# Nanobody variants against a plasmid stabilization protein

The target was a plasmid stabilization protein, or possibly one domain of it. Its binding site spanned helices and strands.

Target sequence: MKYRLVYTHRAIRDIDALELKVKQRIGKTLLRYESDPLKYAEPLKQSELGSYRFRIGDYRVIFDLEGVQIVVLRVGHRREIYKR

Starting nanobody (VHH): ELQLVESGGGLVQAGGSLTVSCAASGSTSGINLMGWSRQAPGKERELVAEILRNRYTLYADTVKGRFTISRDNAKNTLYLQMNSLKPEDTAMYYCAAVKRISSDLEYKYYWGQGTQVTVSG

The two are predicted to dock like this:
Amino acid sequence: MKYRLVYTHRAIRDIDALELKVKQRIGKTLLRYESDPLKYAEPLKQSELGSYRFRIGDYRVIFDLEGVQIVVLRVGHRREIYKR
Amino acid sequence: ELQLVESGGGLVQAGGSLTVSCAASGSTSGINLMGWSRQAPGKERELVAEILRNRYTLYADTVKGRFTISRDNAKNTLYLQMNSLKPEDTAMYYCAAVKRISSDLEYKYYWGQGTQVTVSG
């Protein structure tokens, strides 16, 4: 079963605010996690942002799972992403 | 190159309904999301609705409850059902699609030519 990363408009806006080196690091890591997302995911409790997160260095990727879709909701630095 | 062509615009009475559609052709693989924006005379273009595949949707507050976006991924066609139309919905409606252009999480927007919706009353 093959998972597929998809990105909301908000996630794309979050990504567009990141520097290129950060986008490259996150992109490479997400391609690796895509094959088995639950292996790397941490569930989020009581978060309006989403159901799961990936940790990538100081950055966080918030997502939901919809069947085989990894729906990326937010991307940002750990100090900022939970602010909104 | 990805091409987007809108259709279905026209003149409609206030309170009426209209469906606009957008056919995607050419380089259609890798489309991440699609959406509708609109531009009224003398105003900035504004997002109306967007859809990720067939499930996650977002609507502008001004159209929520009245407009429905949907997508046929097999036909690469996007729809916007507009109900309870008001004169302020009068605008050129543009189809948009977003593709990821590199593994570095870079994206490009593609736009259609637009289809005019005019709501009288």

The target's strands supplied Val6, Tyr7, Glu66, Val71 and Leu73, a loop supplied Thr8, and its helices supplied His9, Ile12, Ile15, Ile26 and Gly27. All structures and binding effects described here came from computation rather than experiment.

## Leu52His

Leu52His, in the binder's CDR2 loop, was predicted to be beneficial and was kept. Leucine had lain against target Val6, Tyr7 and Thr8, whereas histidine retained only Val6. Binder Leu47 and Leu58 gained contacts with target His9 and Thr8, respectively, but binder Asn32 lost its hydrogen bond to the target backbone. This mixed exchange did not clearly explain the gain.

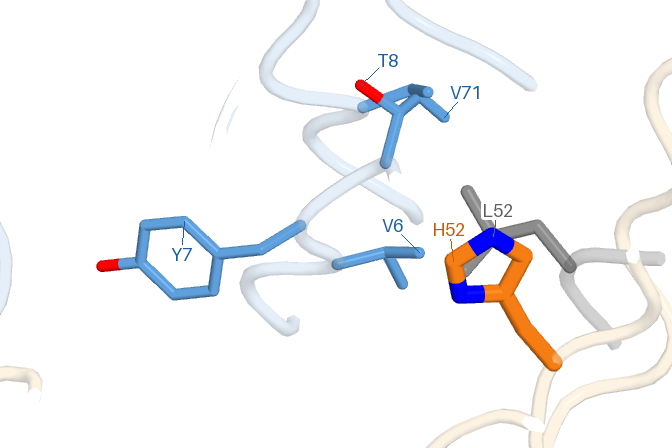
Leu52His beside target Val6, Tyr7 and Thr8, with the old side chain gray, the new one orange and target residues blue. In every panel, a dashed line is a polar contact in that particular model; some don't hold up in repeat predictions, and the text doesn't count them.

## Tyr56Ser and Tyr107Phe

With Tyr56Ser and Tyr107Phe together, predicted affinity fell. In CDR2, Tyr56 had rested on target Glu66 and Val71, while the short serine found no lasting partner. In CDR3, Phe107 added target Tyr7 and Ile15 to tyrosine's contact with Ile12. The loss at position 56 may have outweighed that gain, although this pair alone could not separate the effects.

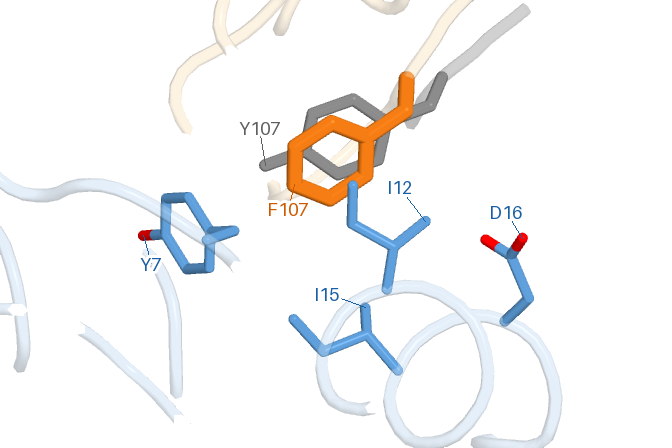
Tyr107Phe near target Tyr7, Ile12, Ile15 and Asp16.

## Leu33Asn and Tyr56Met

Combining Leu33Asn with Tyr56Met was predicted to be strongly deleterious. Leu33, in CDR1, had touched target His9, and Tyr56 had covered target Glu66 and Val71. The variant could not be placed reliably on the target, and either mutation might have been responsible.

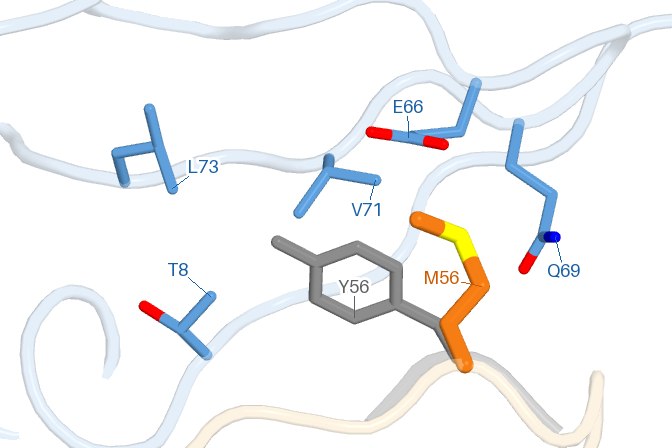
Tyr56Met, overlaid on the earlier design's pose, near target Glu66, Val71 and Leu73.

## Tyr107Asp

Tyr107Asp made predicted affinity fall sharply. The tyrosine had leaned on target Ile12, and no dependable complex emerged with aspartate. A short, charged side chain is costly to strip of water and probably suited this hydrophobic surface poorly.

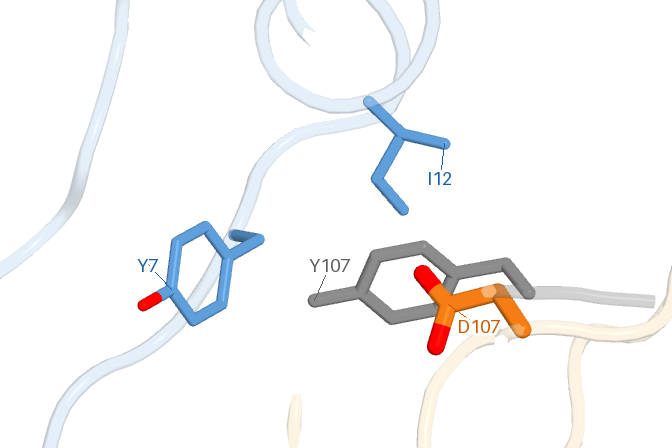
Tyr107Asp, overlaid on the earlier design's pose, near target Tyr7 and Ile12.

## Glu50Gly and Val98Glu

Glu50Gly with Val98Glu was predicted to be highly deleterious. Binder Glu50 had hydrogen-bonded to the backbone of target His9, and binder Val98 had contacted target Ile12. The new arrangement was uncertain. Losing the hydrogen bond, placing a charge beside isoleucine, or both could have caused the decline.

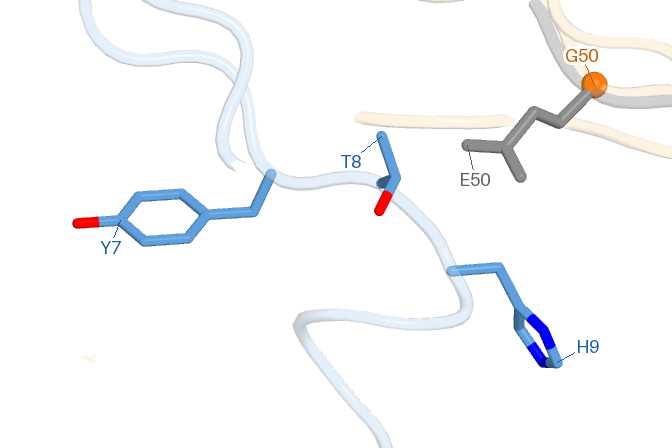
Glu50Gly, overlaid on the earlier design's pose, near target Tyr7, Thr8 and His9.

## Leu105Tyr

Predicted affinity fell steeply with Leu105Tyr. This CDR3 leucine had nestled among target Tyr7, Ile15, Ile26 and Gly27, a largely nonpolar pocket. Tyrosine may have been too bulky for it, though the modelled complex was too uncertain to show this.

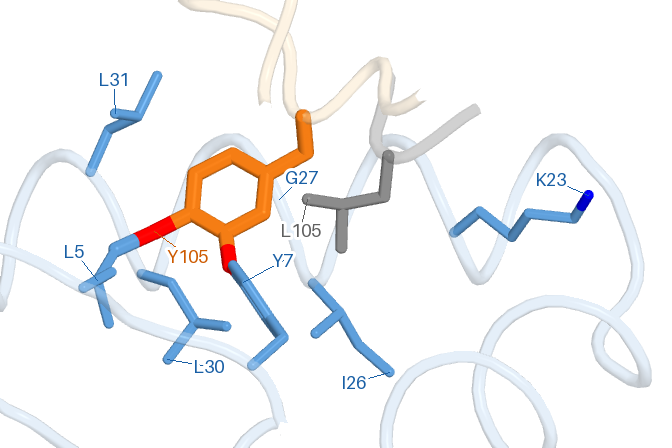
Leu105Tyr among target Tyr7, Ile26, Gly27 and Leu30.

## Tyr109Arg

Tyr109Arg, also in CDR3, was predicted to be deleterious. The aromatic ring had lain against target His9 and Ile12. Arginine's contacts could not be established, but a flexible, charged side chain plausibly covered that helical surface less well.

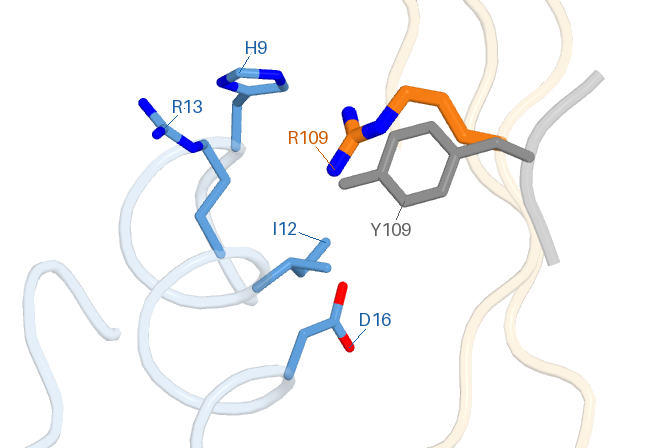
Tyr109Arg near target His9, Ile12, Arg13 and Asp16.

## Gly30Ser

Gly30Ser was predicted to be neutral and was not carried forward. Neither residue at this CDR1 position made a persistent contact with the target, so the small added side chain probably had little to affect.

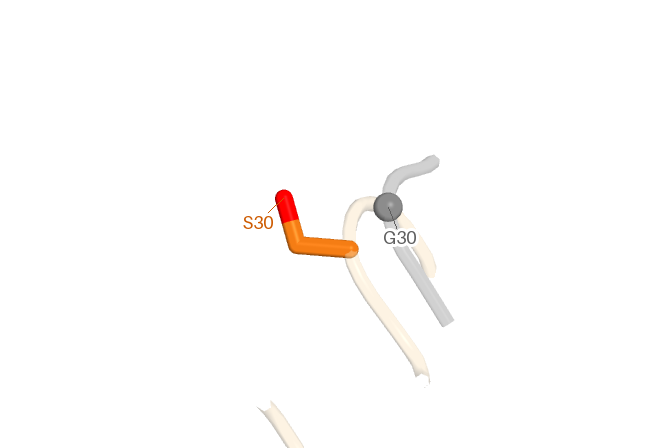
Gly30Ser, with no target residue close enough to be drawn.

## Tyr56Ile

Tyr56Ile brought a large fall in predicted affinity. It removed the ring that had met target Glu66 and Val71, and left the binder's placement unclear. Hydrophobicity alone was apparently insufficient here: tyrosine's reach, flat face or hydroxyl may have mattered, consistent with the earlier serine and methionine designs.

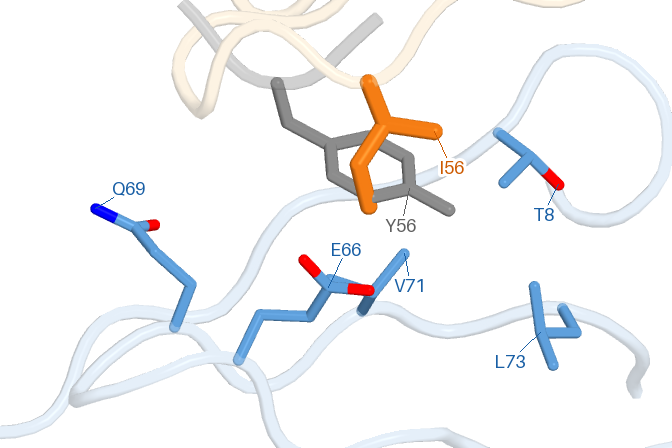
Tyr56Ile near target Glu66, Val71 and Leu73.

## Tyr107Phe

On its own, Tyr107Phe was predicted to be strongly beneficial, and it joined Leu52His in the best design so far. Tyrosine had contacted only target Ile12, while phenylalanine also reached Tyr7 and Ile15. Binder Asn32 regained its hydrogen bond to the backbone of target Tyr7, although binder Asp104 lost one to target Gln24.

Removing the hydroxyl probably let the ring settle into the hydrophobic patch without burying a polar group. The result also implicated Tyr56Ser in the earlier pair, showing how one mutation can mask another's benefit.

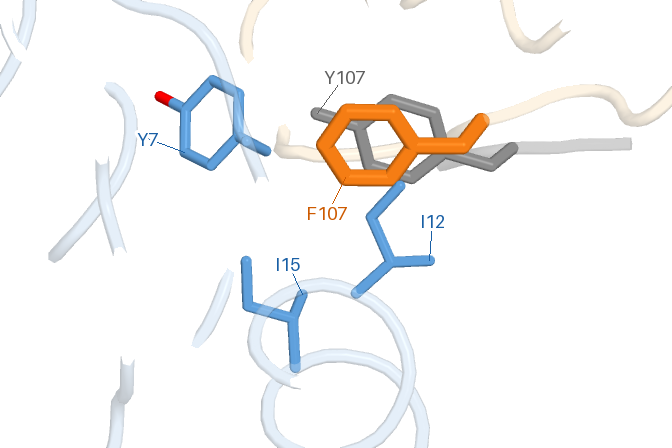
Tyr107Phe beside target Tyr7, Ile12 and Ile15.

## Phe107Gln

Phe107Gln was predicted to be severely deleterious. It gave up the ring that had spanned target Tyr7, Ile12 and Ile15, and yielded no trustworthy complex. Like aspartate, glutamine probably offered too little nonpolar surface for this patch, even without a charge.

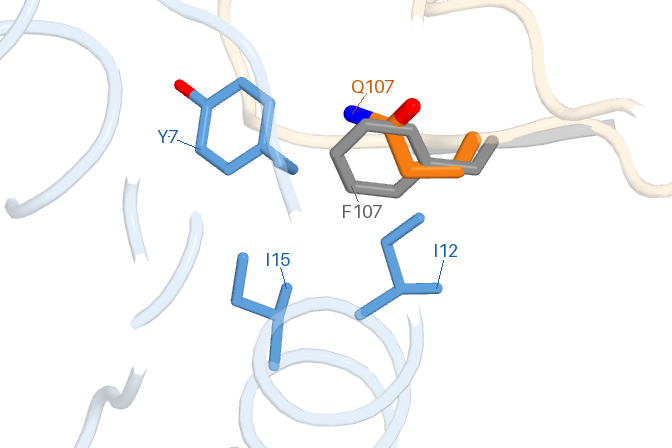
Phe107Gln beside target Tyr7, Ile12 and Ile15.

## Arg53Ser and Arg100Gln

With Arg53Ser and Arg100Gln, predicted affinity rose, and both entered the best design so far. Binder Arg53 had contacted target Gln69 but sat close to the positive charge of target Arg4, whereas serine merely grazed Glu66 and Gln69. Binder position 100 made only marginal contact before and after.

Elsewhere, binder His52 gained a backbone hydrogen bond with target Gln69, and binder Tyr56 reached target Asp64. Relief of charge repulsion was a plausible cause, but neither mutation was tested alone.

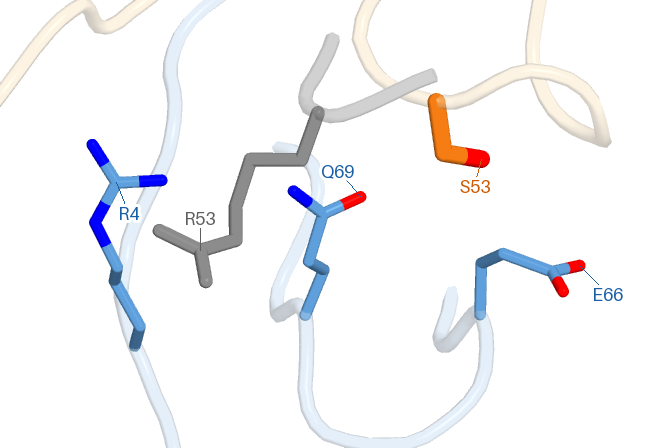
Arg53Ser near target Arg4, Glu66 and Gln69.

## Leu105Tyr in the updated background

Made on the new best design so far, Leu105Tyr was again predicted to be strongly deleterious. Tyrosine kept target Tyr7 and Gly27 and hydrogen-bonded to the Gly27 backbone, but lost leucine's contacts with Ile15 and Ile26. Binder Phe107 also lost target Ile15. The added hydrogen bond apparently could not repay the disrupted hydrophobic packing.

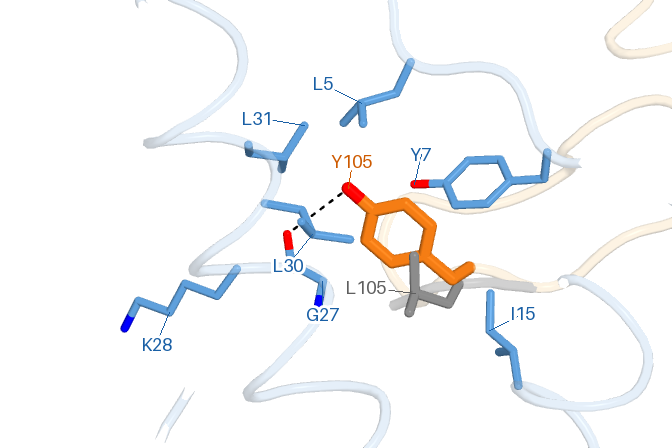
Leu105Tyr among target Tyr7, Ile15 and Gly27.

## Tyr56Lys and Leu105Asn

Pairing Tyr56Lys with Leu105Asn made predicted affinity fall a long way. By then, binder Tyr56 hydrogen-bonded to target Asp64 and lay across Glu66, Val71 and Leu73, while binder Leu105 occupied its nonpolar pocket. No reliable structure resulted. Lysine might have complemented the acidic residues, but both mutations probably sacrificed packing, in unknown shares.

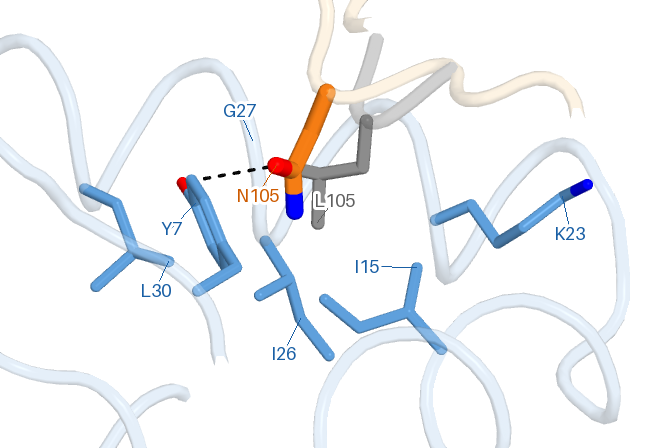
Leu105Asn among target Tyr7, Ile15, Ile26 and Gly27.

## Ser103Glu

Ser103Glu left predicted affinity essentially unchanged and was not kept. The CDR3 serine had only brushed target Gly27 and Lys28, while glutamate rested against target Leu31. That extra contact, probably at the rim of the interface, seemed to contribute little.

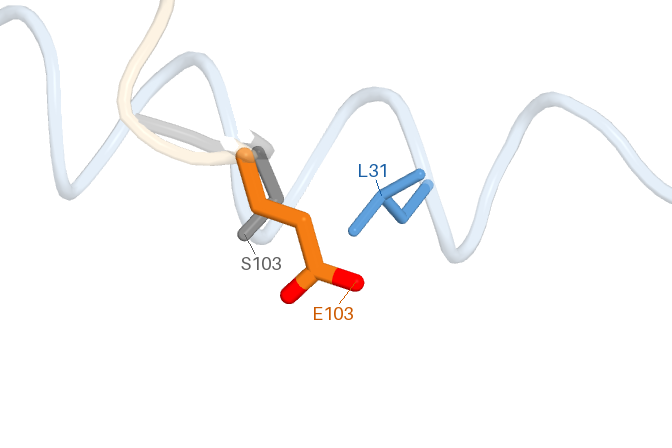
Ser103Glu beside target Leu31.

## Asn32His and Leu105Ile

The design with Asn32His and Leu105Ile was predicted to be highly deleterious. His32 preserved asparagine's contacts with target Val6 and Tyr7, including the backbone hydrogen bond. Ile105 kept leucine's partners and added target Lys23. Other contacts shifted both ways: target Gln69, for example, lost its hydrogen bond with binder His52 and gained one with binder Asn54. The contacts did not explain so large a fall or single out either mutation.

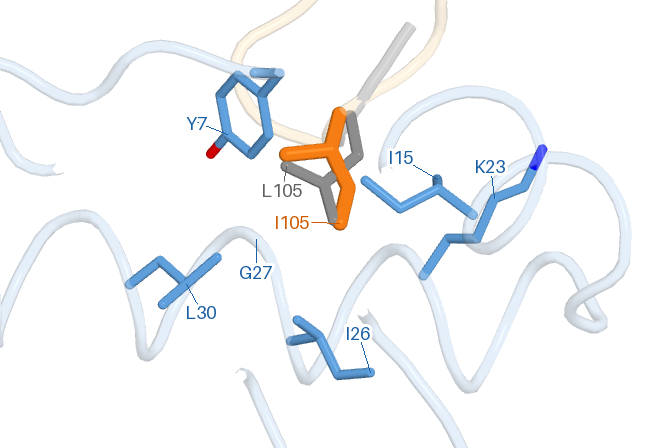
Leu105Ile among target Tyr7, Ile15, Lys23 and Ile26.

## Glu50Ala

With Glu50Ala, predicted affinity fell sharply. The CDR2 glutamate had touched target Thr8 and hydrogen-bonded to the backbone of His9, which alanine scarcely reached. Binder Leu33 and His52 also lost target Thr8, suggesting that glutamate had helped position its neighbours.

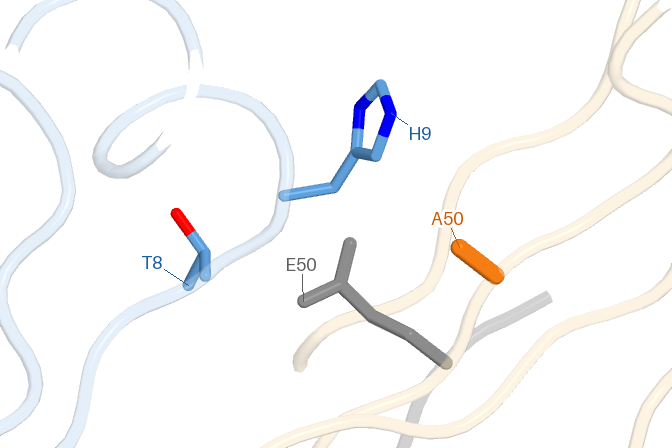
Glu50Ala beside target Thr8 and His9.

## Glu50Leu

Glu50Leu was predicted to be strongly deleterious as well. Leucine was long enough to contact target His9, but its side chain could not accept the backbone hydrogen bond, and binder Leu47 lost its own contact with His9. Together with alanine, this suggested that the position needed glutamate's polar end as well as its length.

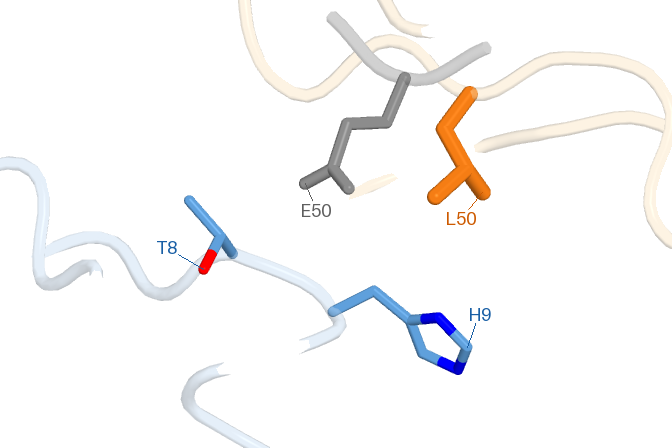
Glu50Leu beside target Thr8 and His9.

## The final design and what the target favors

The best design overall carried Leu52His, Arg53Ser, Arg100Gln and Tyr107Phe, and its predicted affinity was far above that of the start.

Final nanobody: ELQLVESGGGLVQAGGSLTVSCAASGSTSGINLMGWSRQAPGKERELVAEIHSNRYTLYADTVKGRFTISRDNAKNTLYLQMNSLKPEDTAMYYCAAVKQISSDLEFKYYWGQGTQVTVSG

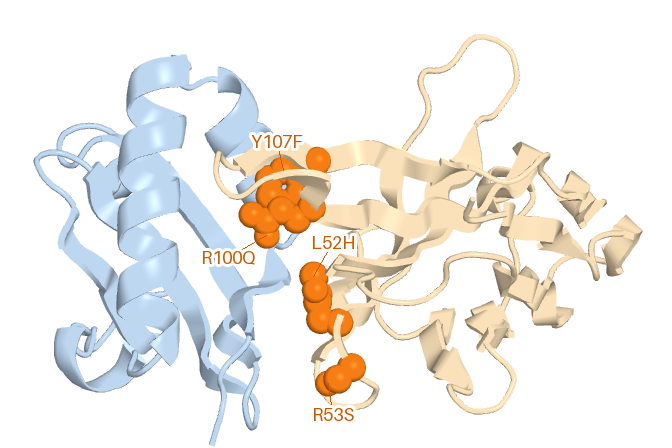
The final complex, with the target pale blue, the binder pale orange and side chains that differ from the start as orange spheres.

The predictions favored closely fitting nonpolar side chains in CDR3: Phe107 against target Tyr7, Ile12 and Ile15, and Leu105 among target Tyr7, Ile15, Ile26 and Gly27. Binder Tyr109, beside target His9, was preferred to arginine.

In CDR2, they favored Tyr56 across the target strands, where its ring covered Val71 and Leu73 and it hydrogen-bonded to Asp64. They also favored Glu50 as a partner for the backbone of target His9, and histidine over leucine at binder position 52. Binder positions 30 and 103 tolerated the mutations tried.

The predictions argued against polar replacements at binder position 107, a bulky ring at 105, losing the tyrosine at 56, removing the hydrogen-bond acceptor at 50 and, more tentatively, placing a positive charge near target Arg4.